# Tracing substitutions in a minibinder against a putative acetyltransferase

The target was a putative acetyltransferase from Actinomycetes, and the starting design was a helical minibinder of 64 residues.

Target sequence: MRLRHTHELTDDDRAALFAFLDEAFAHDFEASDFDHALGGVHVIAEDSDGVVGHASVVQRQLIAGDDVHRVGYVEAVAVAARMRRRGIGDVLMSRIDEIVLAAYDLGALGASDDGRPLYLRRGWEPWTGPLGTLTPDGVVMTPDDDGGVLILRTRSTQHMDTAMRLLCDWRAGDVW

Starting design: NEENLEAAEMLEAFWERILEMIEEYEANAGGDEEKRQFLLYDIKKAHRRFERQAERLRAAIAAA

The binder sat mainly on its second helix, across a largely acidic surface. Its R48, R49 and R52 formed salt bridges among the target's D28, E30, D33, D145 and D174. Earlier in that helix, F38, Y41, D42 and K44 lay against the target around D113, R116, D144 and G148, while F14 of the first helix touched target D28.

None of these binders was made or assayed, so every structure and outcome here is computed. Each mutant was compared with the template, meaning the best design up to that point. Substitutions always refer to the binder.

## Y41→I

Y41, in the second helix, rested on the target's D145 and G148. Y41→I yielded a tighter predicted binder and became the template. Isoleucine settled against target G147 and G148, and the binder's K35 and K44 gained salt bridges to D113 and D144. Glycines leave the backbone exposed, and a compact aliphatic group may fit against it better than a ring.

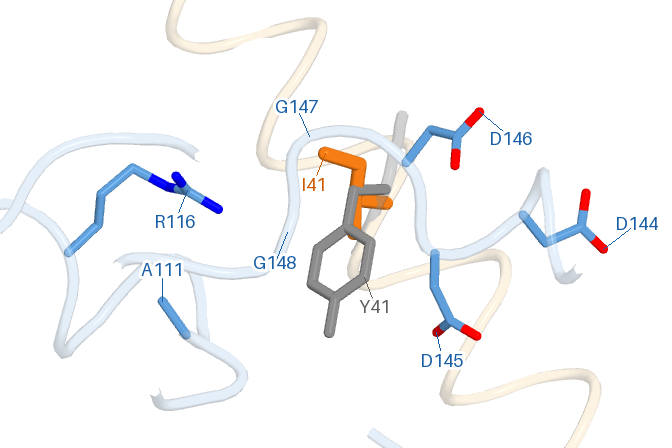
Y41→I near target D145, G147 and G148, with the old side chain gray, the new one orange and target residues blue. These views use one predicted model apiece and draw its polar contacts as dashes; a bond that most other predictions lack is treated as absent in the text.

## F38→L + R48→A

F38 leaned on target R116, and R48 paired with D145 and D174. With both substitutions, the binder was predicted to hold the target far more loosely, and the template stayed. No reliable bound arrangement emerged. An aromatic ring and a positive charge had gone together, so either loss could have been responsible.

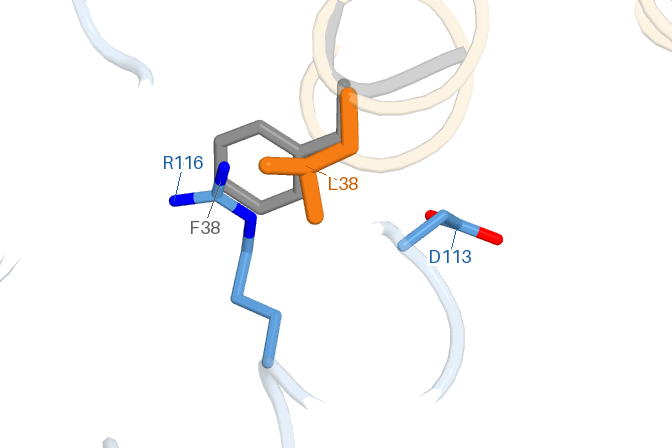
F38→L beside target D113 and R116, overlaid on the template's pose.

## R48→S

This mutant changed only R48, the partner of target D145 and D174. Its predicted binding trailed far behind the template's, and it was dropped. It could not be placed on the target with confidence. Serine is short and uncharged, which suggests that arginine's reach to these aspartates mattered.

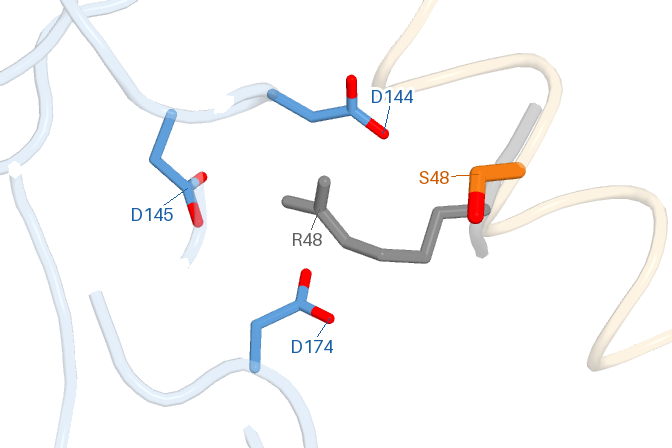
R48→S near target D144, D145 and D174.

## F38→E

Glutamate replaced the ring that lay on target R116. Relative to the template, F38→E greatly weakened the modelled association and was rejected. No dependable complex was found. Although glutamate can pair with arginine, it lacks a broad nonpolar face and probably sat poorly near the acidic D113.

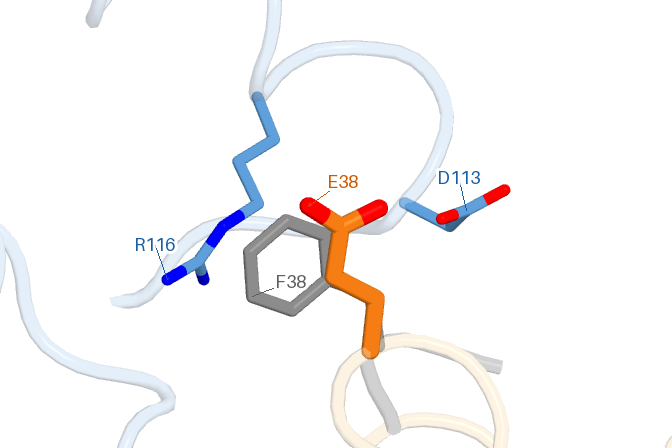
F38→E beside target D113 and R116.

## D42→N

D42 hydrogen-bonded to the backbone of target D113 while lying near that residue's negative charge. With D42→N, recognition was predicted to continue essentially unaltered, so the template was retained. Asparagine kept the hydrogen bond without the repulsion. The binder's E34 gained a salt bridge to R116 and F38 reached A111 and S112, but K35 lost its bridge to D113. These changes may have cancelled out.

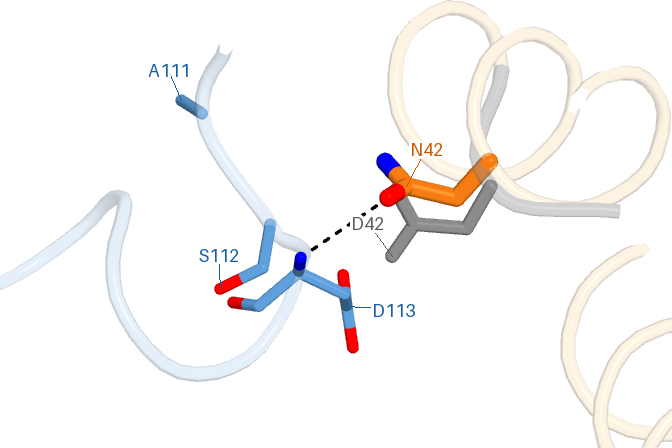
D42→N alongside target A111, S112 and D113.

## A13→Y + Q53→R

A13, in the first helix, had no lasting target contact, and Q53, in the second, only grazed E30. Together the substitutions yielded a tighter predicted binder, which became the template.

Y13 hydrogen-bonded to the backbone of target A26. R53 bonded to the backbone of H27 and formed salt bridges with D28 and E30. The binder's F14 also reached H27, while R49 gave up its bridge to E30. Both longer side chains plausibly helped engage this loop, but neither was tried alone.

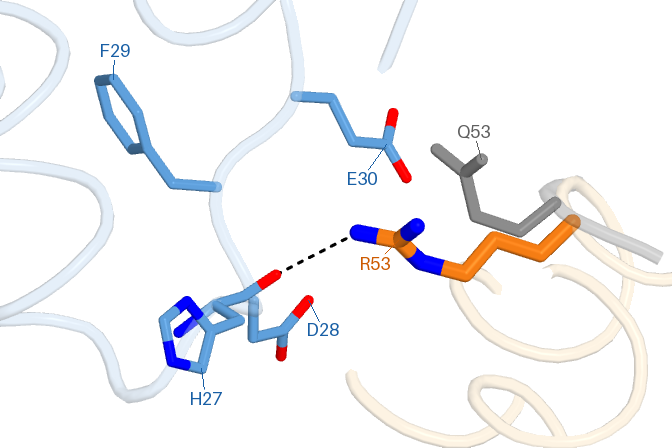
Q53→R beside the target loop from H27 to E30.

## I41→M + K45→P

I41 covered target G147 and G148, and K45, a turn farther along, lay against D174. This mutant was expected to bind much more loosely and was discarded. It had no trustworthy placement. Proline in mid-helix breaks backbone hydrogen bonding, making it the likelier culprit, although methionine's effect was not isolated.

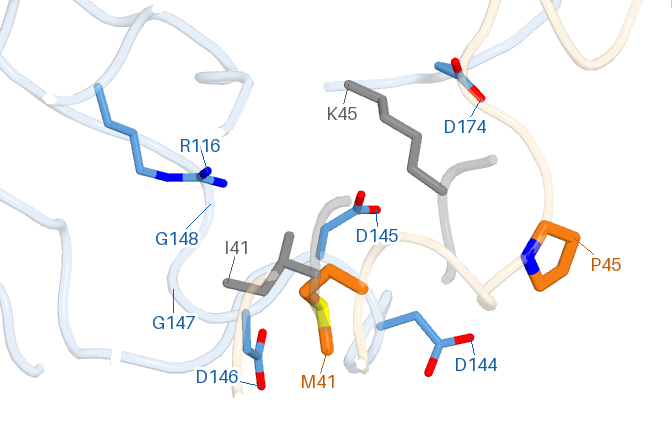
I41→M + K45→P near target G147, G148 and D174, overlaid on the template's pose.

## M10→E + R56→K

M10, in the first helix, brushed target H27, while R56, late in the second, paired with E30. Predicted binding fell below that of the template, which stayed in place. Neither new residue held a steady contact. The Y13 bond to target A26 and the R53 bridge to D28 disappeared, although R49 regained E30. An added negative charge near the acidic loop may have unsettled this edge of the interface.

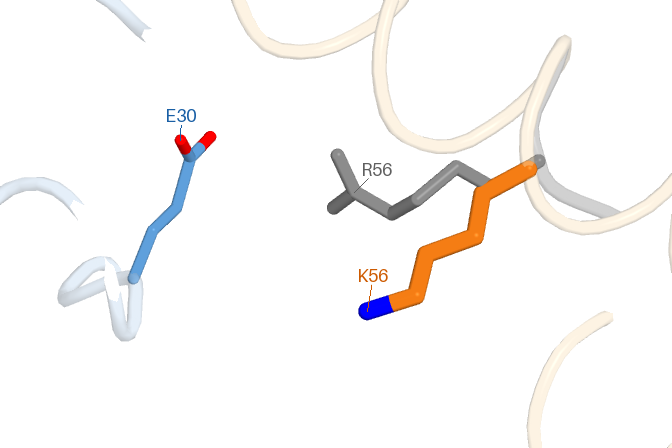
R56→K near target E30.

## R48→Y

Tyrosine replaced the arginine bridging target D145 and D174. The substitution sharply weakened the computed association and was not kept. Y48 merely skimmed D174. As a large neutral residue had fared poorly just as small serine did, the position appeared to need positive charge.

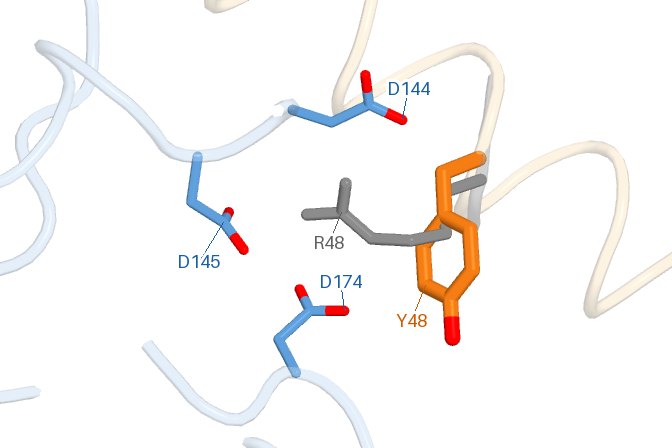
R48→Y near target D144, D145 and D174.

## K35→D + R49→F

K35 paired with target D113, and R49 with D28, D33 and D174. Recognition was predicted to deteriorate severely with these substitutions, so the template stood. No convincing bound structure was obtained. A charge reversal and a charge removal both faced acidic partners, and either could have done the damage.

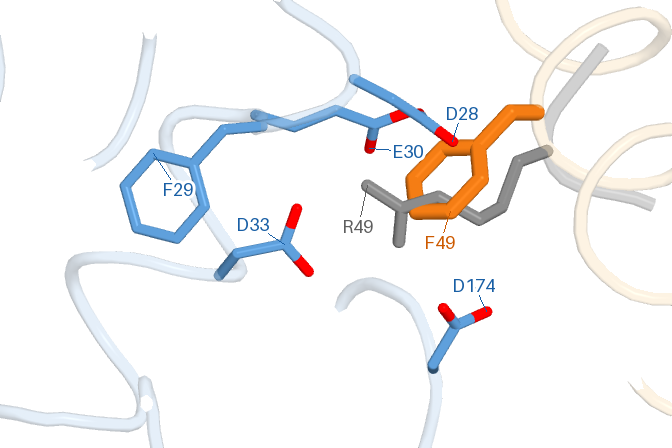
R49→F among target D28, D33 and D174, overlaid on the template's pose.

## D42→L + R52→Q

D42 touched target S112 and D113 and bonded to the latter's backbone. R52 paired with E30 and D174 and lay on G173. The substitutions yielded a far looser predicted binder, which was set aside.

Leucine still touched S112 and D113 but could not make the hydrogen bond, and glutamine made no stable contact. Binder contacts from Y13 to A26, K35 to D113 and K45 to D174 also vanished. The lost polar interactions probably explain the decline, though the blame could not be divided.

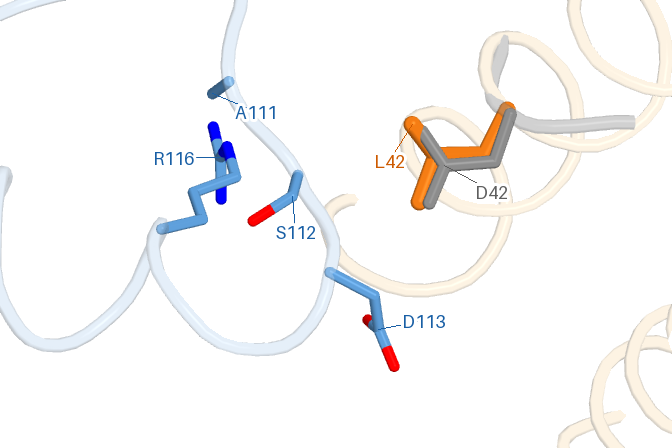
D42→L near target A111, S112, D113 and R116.

## I41→F

Phenylalanine replaced the isoleucine on target G147 and G148. With this change the binder was modelled to bind much more loosely, and isoleucine stayed. F41 contacted D145 and G148, as the original tyrosine had. Both rings missed G147, suggesting that shape mattered here more than hydrophobicity alone.

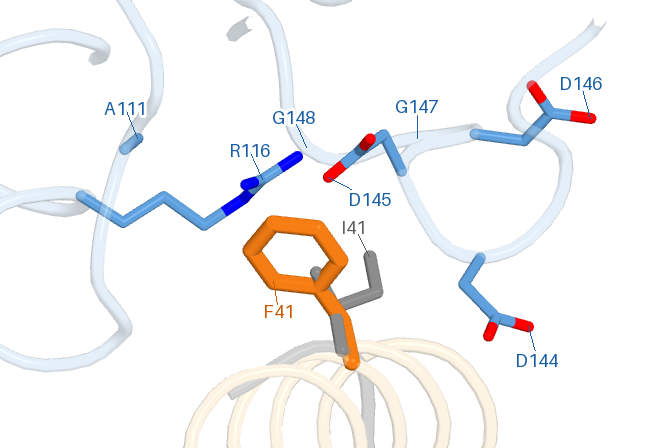
I41→F near target D145, G147 and G148.

## R49→L

R49 reached into the cluster of target D28, D33 and D174. Predicted binding by the leucine mutant lagged far behind the template's, and it was rejected. Its position on the target was unresolved. Leucine suits a helix, but it presumably left those clustered acids without a counter-charge.

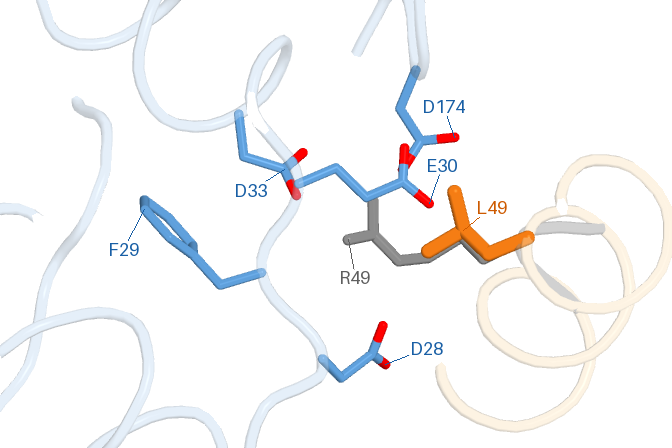
R49→L among target D28, D33 and D174, overlaid on the template's pose.

## R56→K

R56, the partner of target E30, was now changed alone. Relative to the template, lysine did not appreciably alter the predicted association, and arginine was retained. K56 made no persistent contact, so this peripheral salt bridge seemed dispensable. The earlier decline with M10→E + R56→K therefore pointed to M10→E, alone or in combination.

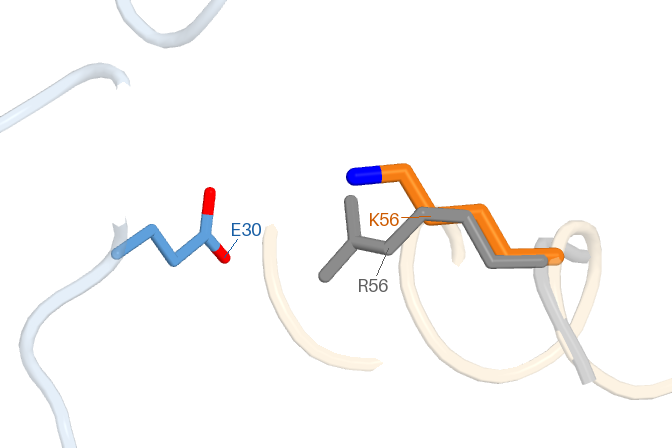
R56→K near target E30.

## K44→I + R49→K

K44 lay against target D144, while R49 paired with D28, D33 and D174. Recognition was expected to deteriorate drastically, and the pair was not adopted. The mutant found no credible bound position. Lysine preserves charge but lacks arginine's forked hydrogen-bonding group, which may be needed among these aspartates. K44→I could also have contributed.

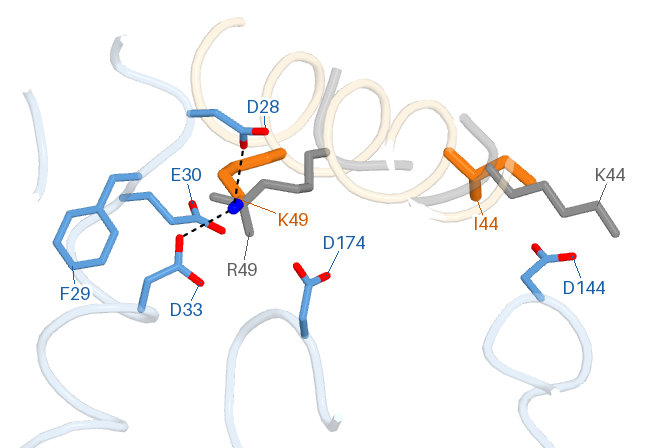
K44→I + R49→K near target D144, D28, D33 and D174.

## E34→V

E34, early in the second helix, had no steady contact in the template. E34→V yielded a tighter predicted binder and was carried forward.

Valine nestled against target R116, perhaps using the nonpolar part of that side chain. The binder's D42 eased away from the charge of D113 while keeping its backbone hydrogen bond. These gains apparently outweighed the approach of K35 to the like-charged R116 and the loss of R52's bridge to E30.

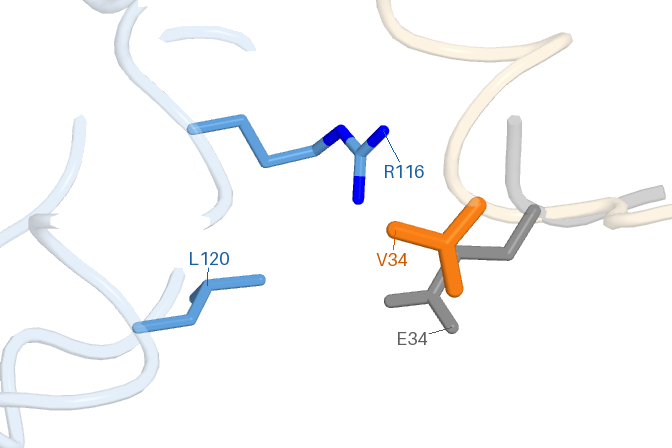
E34→V near target R116 and L120.

## F38→L

In this template, F38 spread across target A111, D113 and R116. With leucine there, the binder was predicted to bind far more loosely, so phenylalanine remained. L38 touched only R116. The binder's V34 lost R116, L39 lost D113, and D42 again approached the charge of D113. The ring evidently supported its neighbours' packing as well as its own.

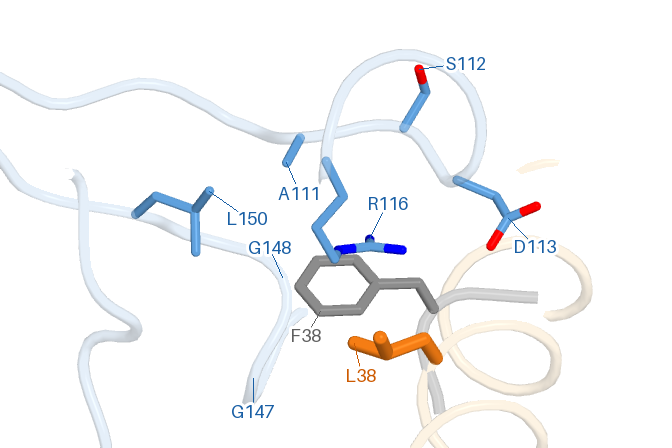
F38→L near target A111, D113 and R116.

## D42→L + K45→D

D42 touched target S112 and bonded to the D113 backbone, and K45 lay on D174. The mutant's computed binding fell far short of the template's, and it was discarded. No reliable complex emerged. Leucine removed a hydrogen-bonding group while aspartate put a negative charge beside D174, and either or both could account for the result.

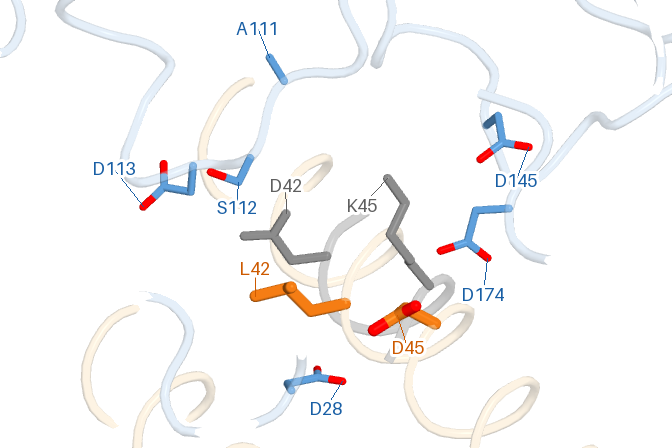
D42→L + K45→D near target S112, D113 and D174, overlaid on the template's pose.

## F38→K

Lysine replaced the ring covering target A111, D113 and R116. This greatly weakened the predicted association, and the template was unchanged. K38 formed a salt bridge with D113 and touched R116, but V34 lost R116 and Y13 lost its bond to A26. As acidic, aliphatic and basic replacements had all fared badly, the flat ring itself seemed to be what counted.

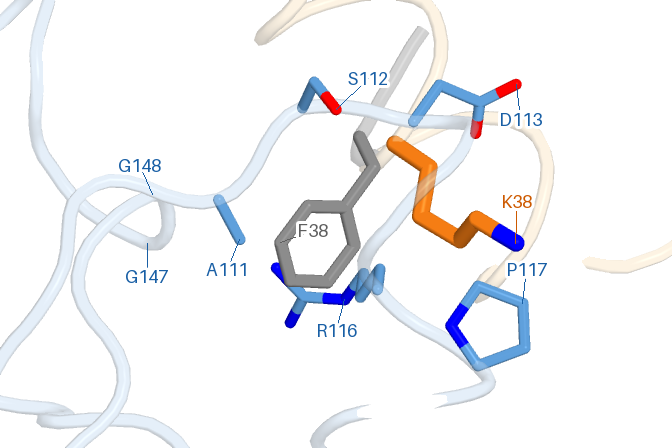
F38→K near target A111, D113 and R116.

## The final design

The best design overall carried A13→Y + E34→V + Y41→I + Q53→R. It was predicted to bind far better than the start, and its interface was modelled with confidence.

Final design: NEENLEAAEMLEYFWERILEMIEEYEANAGGDEVKRQFLLIDIKKAHRRFERRAERLRAAIAAA

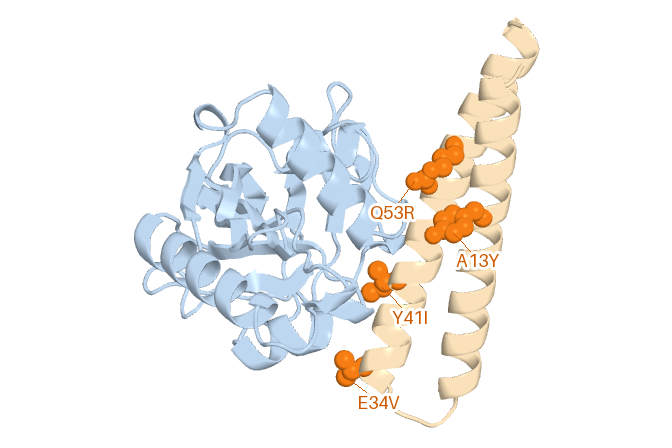
The whole final complex, with the target pale blue, the binder pale orange and side chains that differ from the start as orange spheres.

## What this target wants from a binder

The predictions favor arginine at binder positions 48 and 49, facing the target's D145, D174, D28 and D33. R52 and R53 extended this positive face to D174 and the D28–E30 loop, and Y13 reached the A26 backbone, although each was changed only as part of a pair. Position 56 tolerated lysine.

At the other end of the site, the predictions favor close nonpolar packing: phenylalanine at 38 over target A111, D113 and R116, valine at 34 against R116, and isoleucine at 41 on G147 and G148. Position 42 accepted aspartate or asparagine, both of which bonded to the D113 backbone.

They argue against neutral residues at 48 or 49, losing the ring at 38 and placing one at 41. On the less certain evidence of paired substitutions, they also disfavor leucine at 42, proline within the second helix, and acidic residues at 10, 35 or 45.